Mutating a minibinder against a cyclophilin-like domain

We start with an 84-residue minibinder that lays its first and fourth helices against its target, a cyclophilin-like domain-containing protein from Actinomycetes.

Target: MNNETPIRITVGGSSLNATLSNNPAARSLISQLPLSLDFSDFGGQEVSARPPKPLTMEGMPSGESAPEGTIGYYTPDHVIVLYYTDVPRFTGIVRLGRIQGDMSAFRGWSGSQSVTIERR

Starting design: SKKEEVRAYFKRFSNIAKASSIDDDLISAAEDAFEVWDGYDDPNDGAGDLAEALKILVKGSKGSTDPRTKRAVDFAKEIIEILQ

Predicted starting complex, target first:
């Protein structure tokens, strides 16, 4: 799809293929790449980190669902979220893209890990 | 369905709440009320008790600086909204 941006997500020496959608929040994230951020587990269901600059929300819905594999942004906390479990539509969630493949690299963390996000 | 929607939100609430600073007794009360509510076919049966348990939890968690508590409270509020 010409309207999606291919990216690579690297964690723990492993790389995952992913894409960012063509929406205002995702373009705001793309403008900040490459990023290396310390992601932390949140409730045994997702990992999150704050980007250097908050993403633009102009033109984004007030809430969305985030199935497993979703790259999202939770607006109230200003965090990029990598969802390794499903979340139903929730106010404040917007989708930025998706990770291809299994999400096992993001499960079982006891602390934060450095995650690199870059265009590929 | 309303039953499936509340189940999905409650699962996320419960997982986050257990990792938070929320009082365990408040979590247990919400889980007990959910179990009863989930046992009815009609989503309106038991909804008042579930909503009340979640409202008490929200009130008891007011002013917390713990991000997990704040997110769990936000999920609880979403469930309360659906149930009313």
């Amino acid at each position: 799809m010409n309207n999606e941006t291919p990216i690579r997500i690297t964690v723990g020496g492993s790389s995952l293929n992913a894409t960012l959608s063509n929406n205002p929040a995702a373009r705001s994230l793309i403008s900040q790449l490459p990023l290396s951020l310390d992601f932390s587990d949140f409730g045994g269901q997702e990992v999150s980190a704050r980007p250097p600059k908050p993403l633009t929300m102009e033109g984004m819905p007030s809430g969305e669902s985030a199935p497993e594999g979703t790259i999202g942004y939770y607006t109230p906390d200003h965090v990029i979220v990598l969802y390794y479990t499903d979340v139903p539509r929730f106010t404040g969630i917007v989708r930025l893209g998706r990770i291809q493949g299994d999400m096992s690299a993001f499960r079982g963390w006891s602390g934060s890990q450095s995650v690199t996000i870059e265009r590929r | 369905s309303k039953k499936e929607e509340v189940r999905a939100y409650f699962k996320r609430f419960s997982n986050i709440a257990k990792a938070s600073s929320i009082d365990d007794d408040l979590i247990s009360a919400a889980e007990d009320a959910f179990e009863v509510w989930d046992g009815y076919d009609d989503p309106n049966d038991g909804a008042g008790d579930l909503a009340e348990a979640l409202k008490i939890l929200v009130k008891g968690s007011k002013g917390s600086t713990d991000p997990r508590t704040k997110r769990a409270v936000d999920f609880a509020k979403e469930i309360i909204e659906i149930l009313q």

Helix 1 runs along the target's loop from D86 to F90 and reaches its F42, Q45 and E46. Helix 4 meets the target's aromatic F42, Y74 and F90 and its acidic E46 and D77. All structures and outcomes here are computed predictions, untested by experiment. Each step mutates the best design so far, which we call the template.

Q: The binder's F75, in helix 4, rests against target V87 and F90. Would F75M hurt its grip?

A: Yes, predicted binding weakens. No reliable pose emerges, perhaps because flexible methionine cannot replace a flat ring against these nonpolar residues.

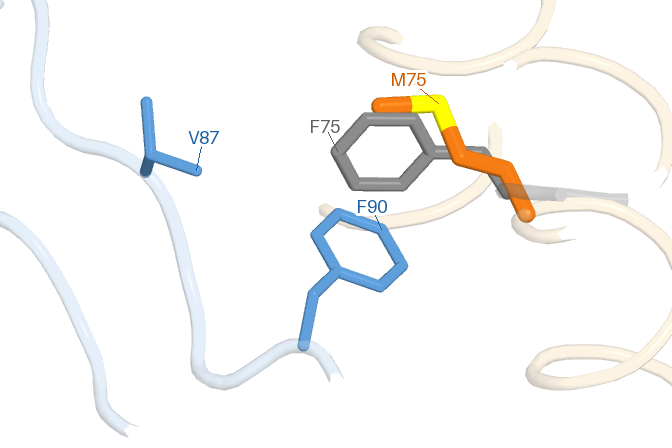
F75M beside target V87 and F90, with the old side chain gray, the new one orange and target residues blue. These views use one predicted model apiece and draw its polar contacts as dashes; the text follows the consensus of the predictions, so the two can differ.

Q: In helix 4, D74 hydrogen-bonds to target Y74, and both D74 and E78 touch target F90. Where does D74E with E78D land relative to the template?

A: Below it, with an uncertain modelled pose. Both charges are preserved, so side-chain length probably matters at one position or both.

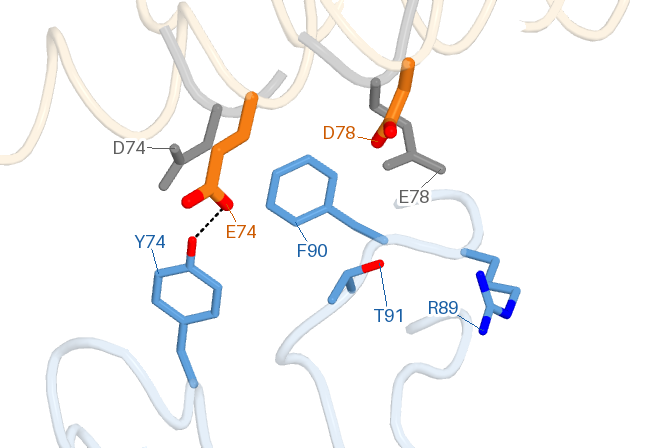
D74E and E78D with target Y74, R89, F90 and T91.

Q: In helix 1, Y9 lies against target P88, R89 and F90 and hydrogen-bonds to the R89 backbone, while A19 grazes target G43. Are Y9S and A19S likely to reinforce the interaction?

A: No, they are predicted to undermine it. The binder finds no clear position, possibly because serine is too small to cover the loop.

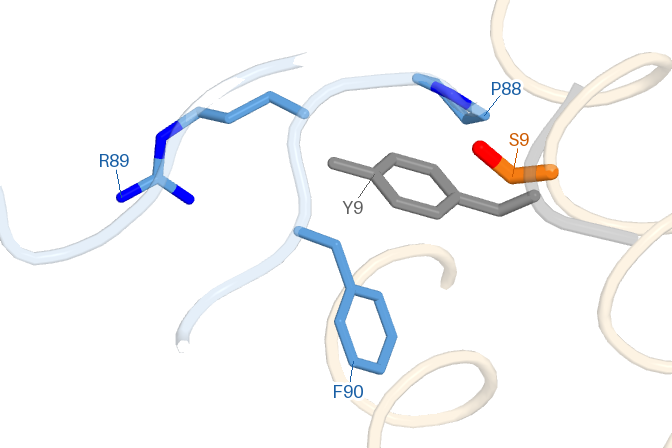
Y9S with target P88, R89 and F90.

Q: At those same sites, facing the target's loop and G43, would Y9F with A19L hurt the grip?

A: No, predicted binding holds about steady, and the template stays. F9 keeps target P88 and F90 but loses R89, suggesting that the ring matters more than the hydroxyl. L19 still only grazes G43. The hydrogen bond to target Q45 passes from binder N15 to R12, while binder D74 and F75 lose target F90 and V87, respectively.

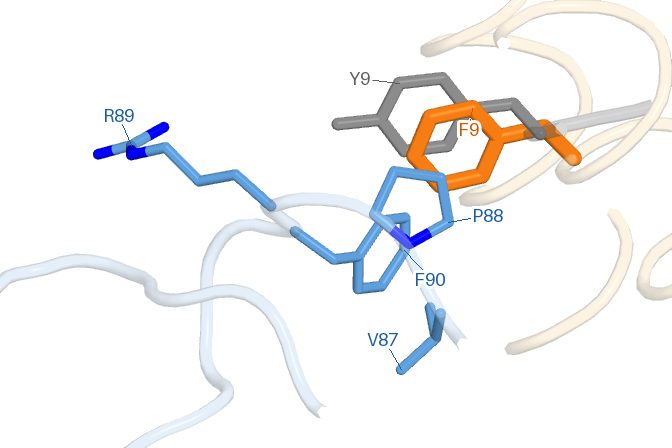
Y9F with target V87, P88, R89 and F90.

Q: The binder's A8, in helix 1, touches target P88, and its D74 meets target Y74 and F90. Where does A8Y with D74Y land?

A: Below the template, with no dependable predicted pose. Either bulky ring might crowd the interface.

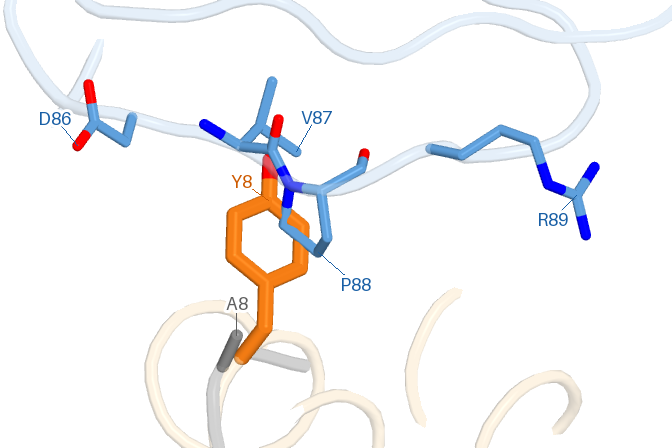
A8Y, laid onto the earlier design's pose, with target D86, V87, P88 and R89.

Q: Is Y9E, replacing the binder's ring against target P88, R89 and F90, likely to reinforce the interaction?

A: No, binding is expected to weaken, and the pose is unresolved. A carboxylate probably suits the proline and phenylalanine surfaces poorly.

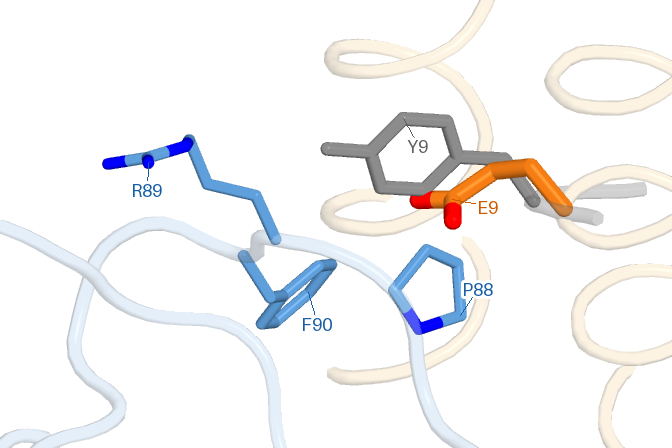
Y9E with target P88, R89 and F90.

Q: R12, in helix 1, forms a salt bridge with target E46, hydrogen-bonds to T85 and the D86 backbone, and touches Q45 and V87. P67, in helix 4, brushes target F42. Would R12E with P67L hurt the grip?

A: Yes, modelled binding weakens, leaving no settled pose. Glutamate may be repelled by target E46, although P67L could also contribute.

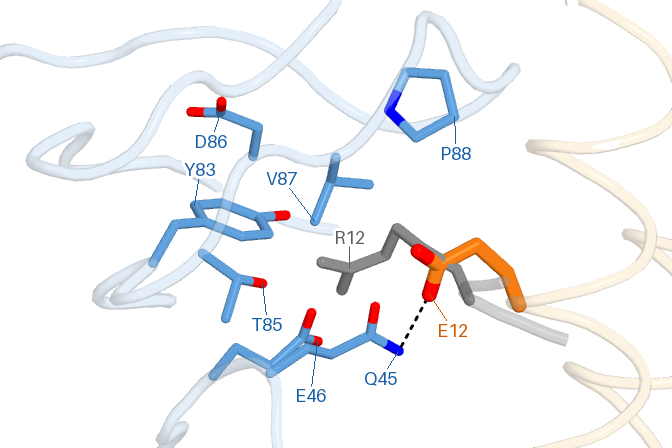
R12E with target Q45, E46, T85, D86, V87 and their neighbours.

Q: R71, in helix 4, lies against target F42, Y74 and F90 and forms salt bridges with E46 and D77. Where does R71L land?

A: Below the template, and its computed placement is unreliable. Leucine is shorter and cannot pair with the acids, which likely explains the drop.

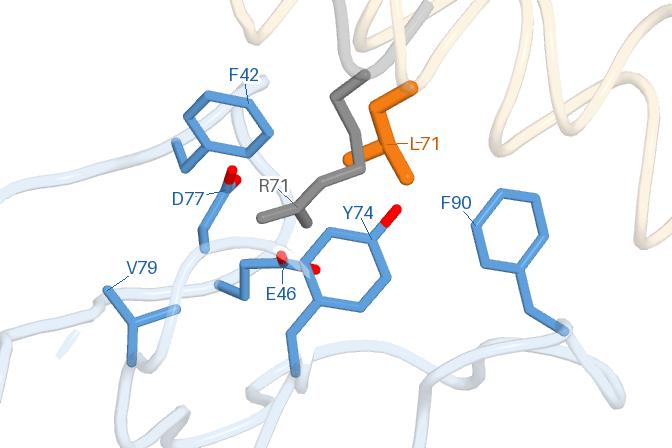
R71L with target F42, E46, Y74, D77, V79 and F90.

Q: The binder's P67 skims target F42, and neighbouring R68 rests on that ring. Are P67K and R68K likely to reinforce the interaction?

A: Yes, the predicted gain is large, and both enter the template. K67 now reaches target D77, while K68 keeps F42. A positive charge near that acid plausibly helps, but neither mutation is tested alone.

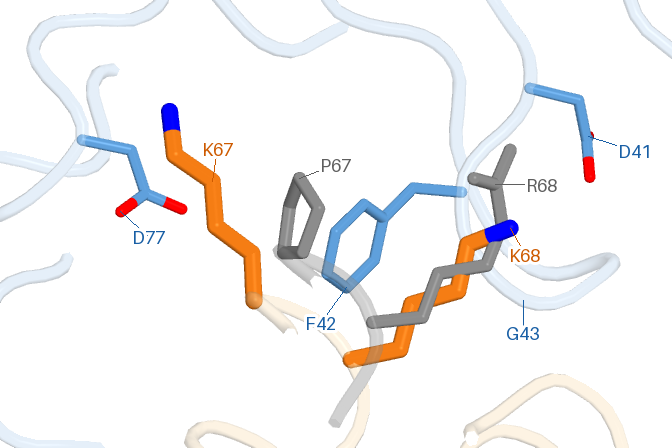
P67K and R68K with target D41, F42, G43 and D77.

Q: In this template, Y9 touches target P88 and bonds to the R89 backbone, while F75 meets target V87 and F90. Would Y9F with F75D hurt the grip?

A: Yes, predicted binding falls sharply, with no trustworthy pose. Since an earlier variant tolerates F9, suspicion falls on aspartate facing a nonpolar patch.

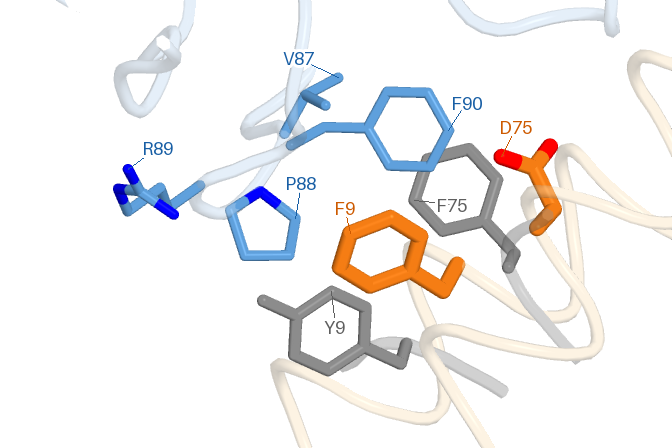
Y9F and F75D with target V87, P88, R89 and F90.

Q: The binder's R12 still pairs with target E46, bonds to T85 and D86, and touches Q45, V87 and now P88. Where does R12S land?

A: Above the template in the prediction, so we carry it forward. S12 trades that network for a hydrogen bond to target Q45. Binder A8 and I16 gain contact with target P88 and G43, respectively, while binder N15 loses Q45 and E78 loses F90. A smaller residue may let the helix settle better, though the contacts alone do not explain the gain.

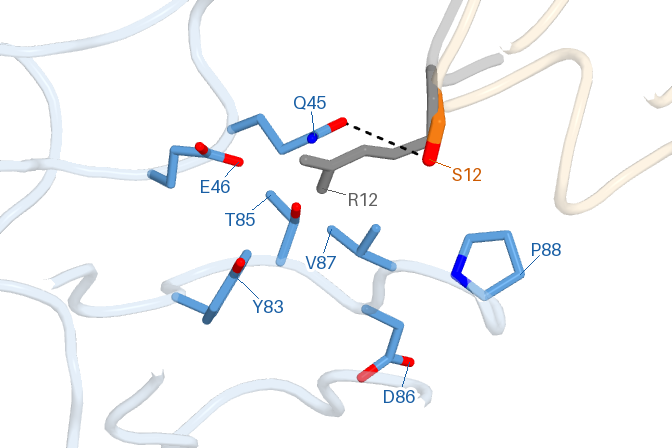
R12S with target Q45, E46, Y83 and T85 through P88.

Q: Is R71I, replacing the binder's arginine among target F42, Y74, F90, E46 and D77, likely to reinforce the interaction?

A: No, it is predicted to undermine it. I71 keeps the aromatic contacts but loses the salt bridges, and binder I16 leaves target G43. Packing without the charge appears insufficient.

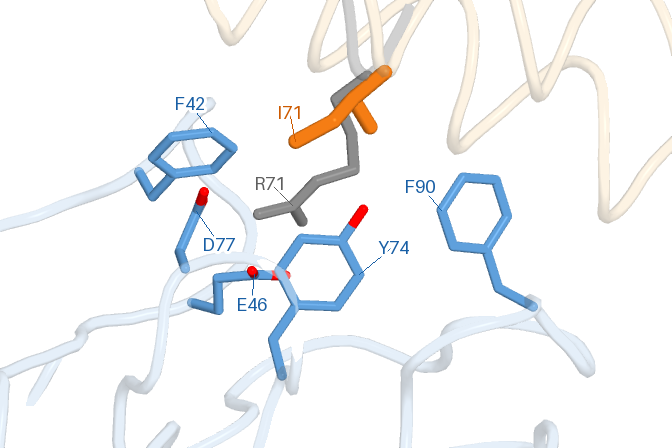
R71I with target F42, E46, Y74, D77 and F90.

Q: Neither K70 nor E78, in helix 4, now has a lasting contact with the target. Would K70I with E78N hurt the grip?

A: No, predicted binding improves, and both join the template. I70 makes no consistent contact and N78 only brushes target F90, so the contacts leave this unexplained.

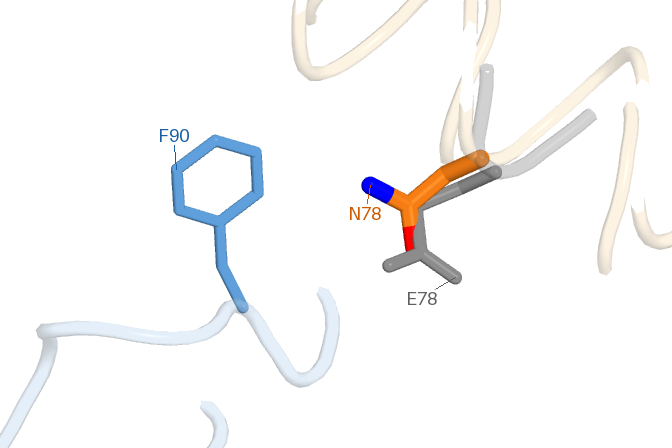
E78N with target F90.

Q: The binder's Y9 holds target P88 and the R89 backbone, and its A19 skims target G43. Where does Y9V with A19T land?

A: Far below the template, without a convincing modelled pose. Short, branched valine probably cannot reach the loop as a ring does, though threonine may share the blame.

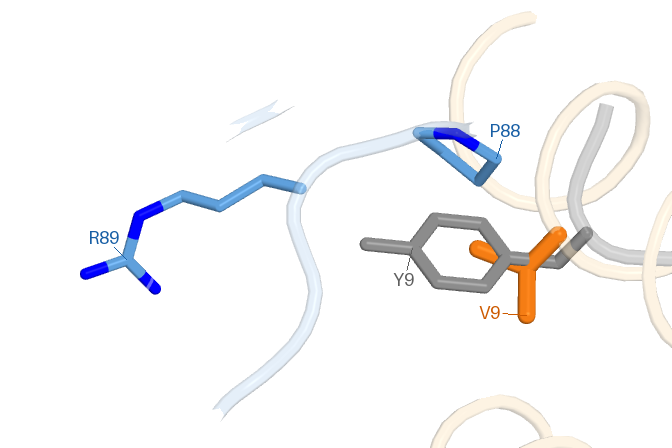
Y9V with target P88 and R89.

Q: With binder Y9 on that loop and K68 against target F42, are Y9I and K68F likely to reinforce the interaction?

A: No, expected binding is much weaker, and the placement is uncertain. Both new residues are hydrophobic, so greasiness alone seems not to be enough.

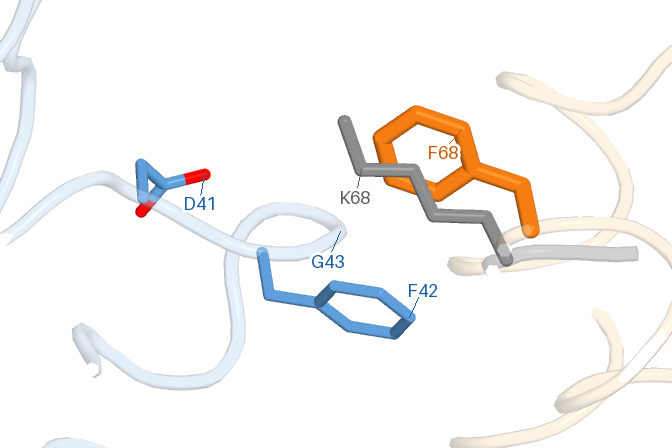
K68F with target D41, F42 and G43.

Q: Would Y9D with K68M, changing the same contacts with the target's loop and F42, hurt the grip?

A: Yes, the predicted loss is large, and no clear pose remains. Aspartate in place of the ring is a plausible cause, but we cannot separate it from K68M.

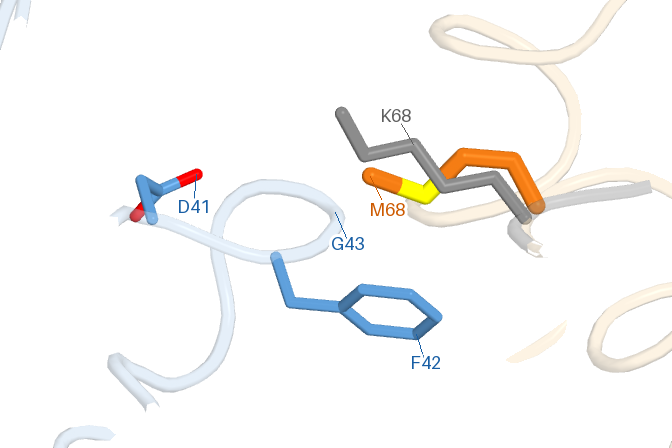
K68M with target D41, F42 and G43.

Q: The binder's R71 spans the target's aromatic cluster and acids, and its D74 touches target F90. Where does R71A with D74N land?

A: Far below the template, with no reliable computed pose. Alanine offers neither arginine's reach nor its charge, a likely cost to which D74N may add.

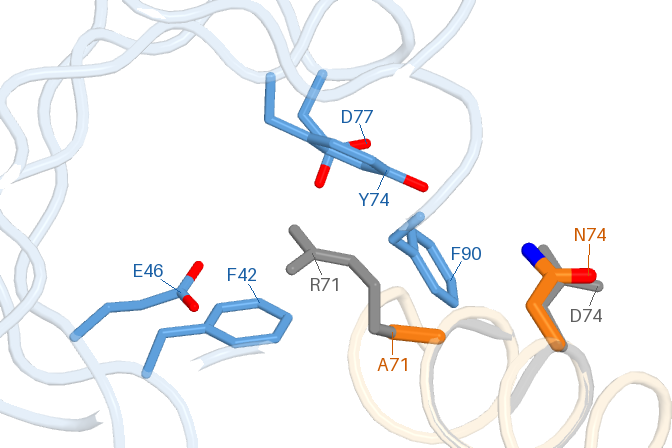
R71A and D74N, laid onto the earlier design's pose, with target F42, E46, Y74, D77 and F90.

The best design carries R12S, P67K, R68K, K70I and E78N. It ranks far above the start, and its interface is confidently predicted.

Final design: SKKEEVRAYFKSFSNIAKASSIDDDLISAAEDAFEVWDGYDDPNDGAGDLAEALKILVKGSKGSTDKKTIRAVDFAKNIIEILQ

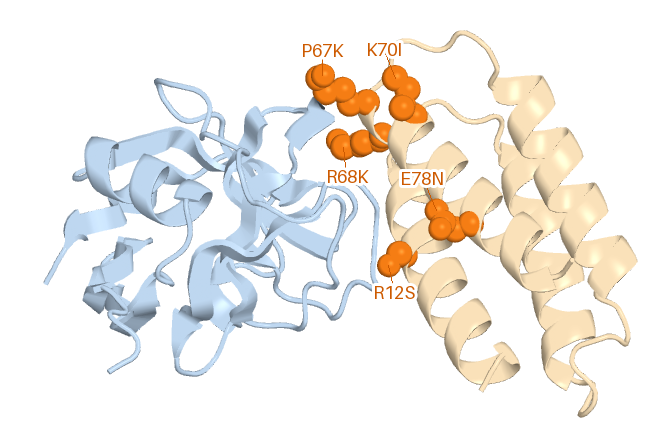
The final complex, with the target pale blue, the binder pale orange and side chains that differ from the start as orange spheres.

So what does this target want? On helix 4, the predictions favor arginine at 71, lying across target F42, Y74 and F90 while pairing with E46 and D77, and phenylalanine at 75, against target V87, P88 and F90. They favor lysines at 67 and 68 together, both touching target F42 in the final design, where K67 also forms a salt bridge with D77. Binder D74 stays against target F90, though it is never mutated alone, and I70 with N78 helps for unclear reasons.

On helix 1, the predictions favor an aromatic ring at 9, beside A8 on target P88, and a small polar serine at 12, bonding to target Q45. Binder I16, never varied, covers target F42 and Q45. They argue against losing the ring at 9 or 75, removing the charge at 71 and, less certainly, putting an acid at 12.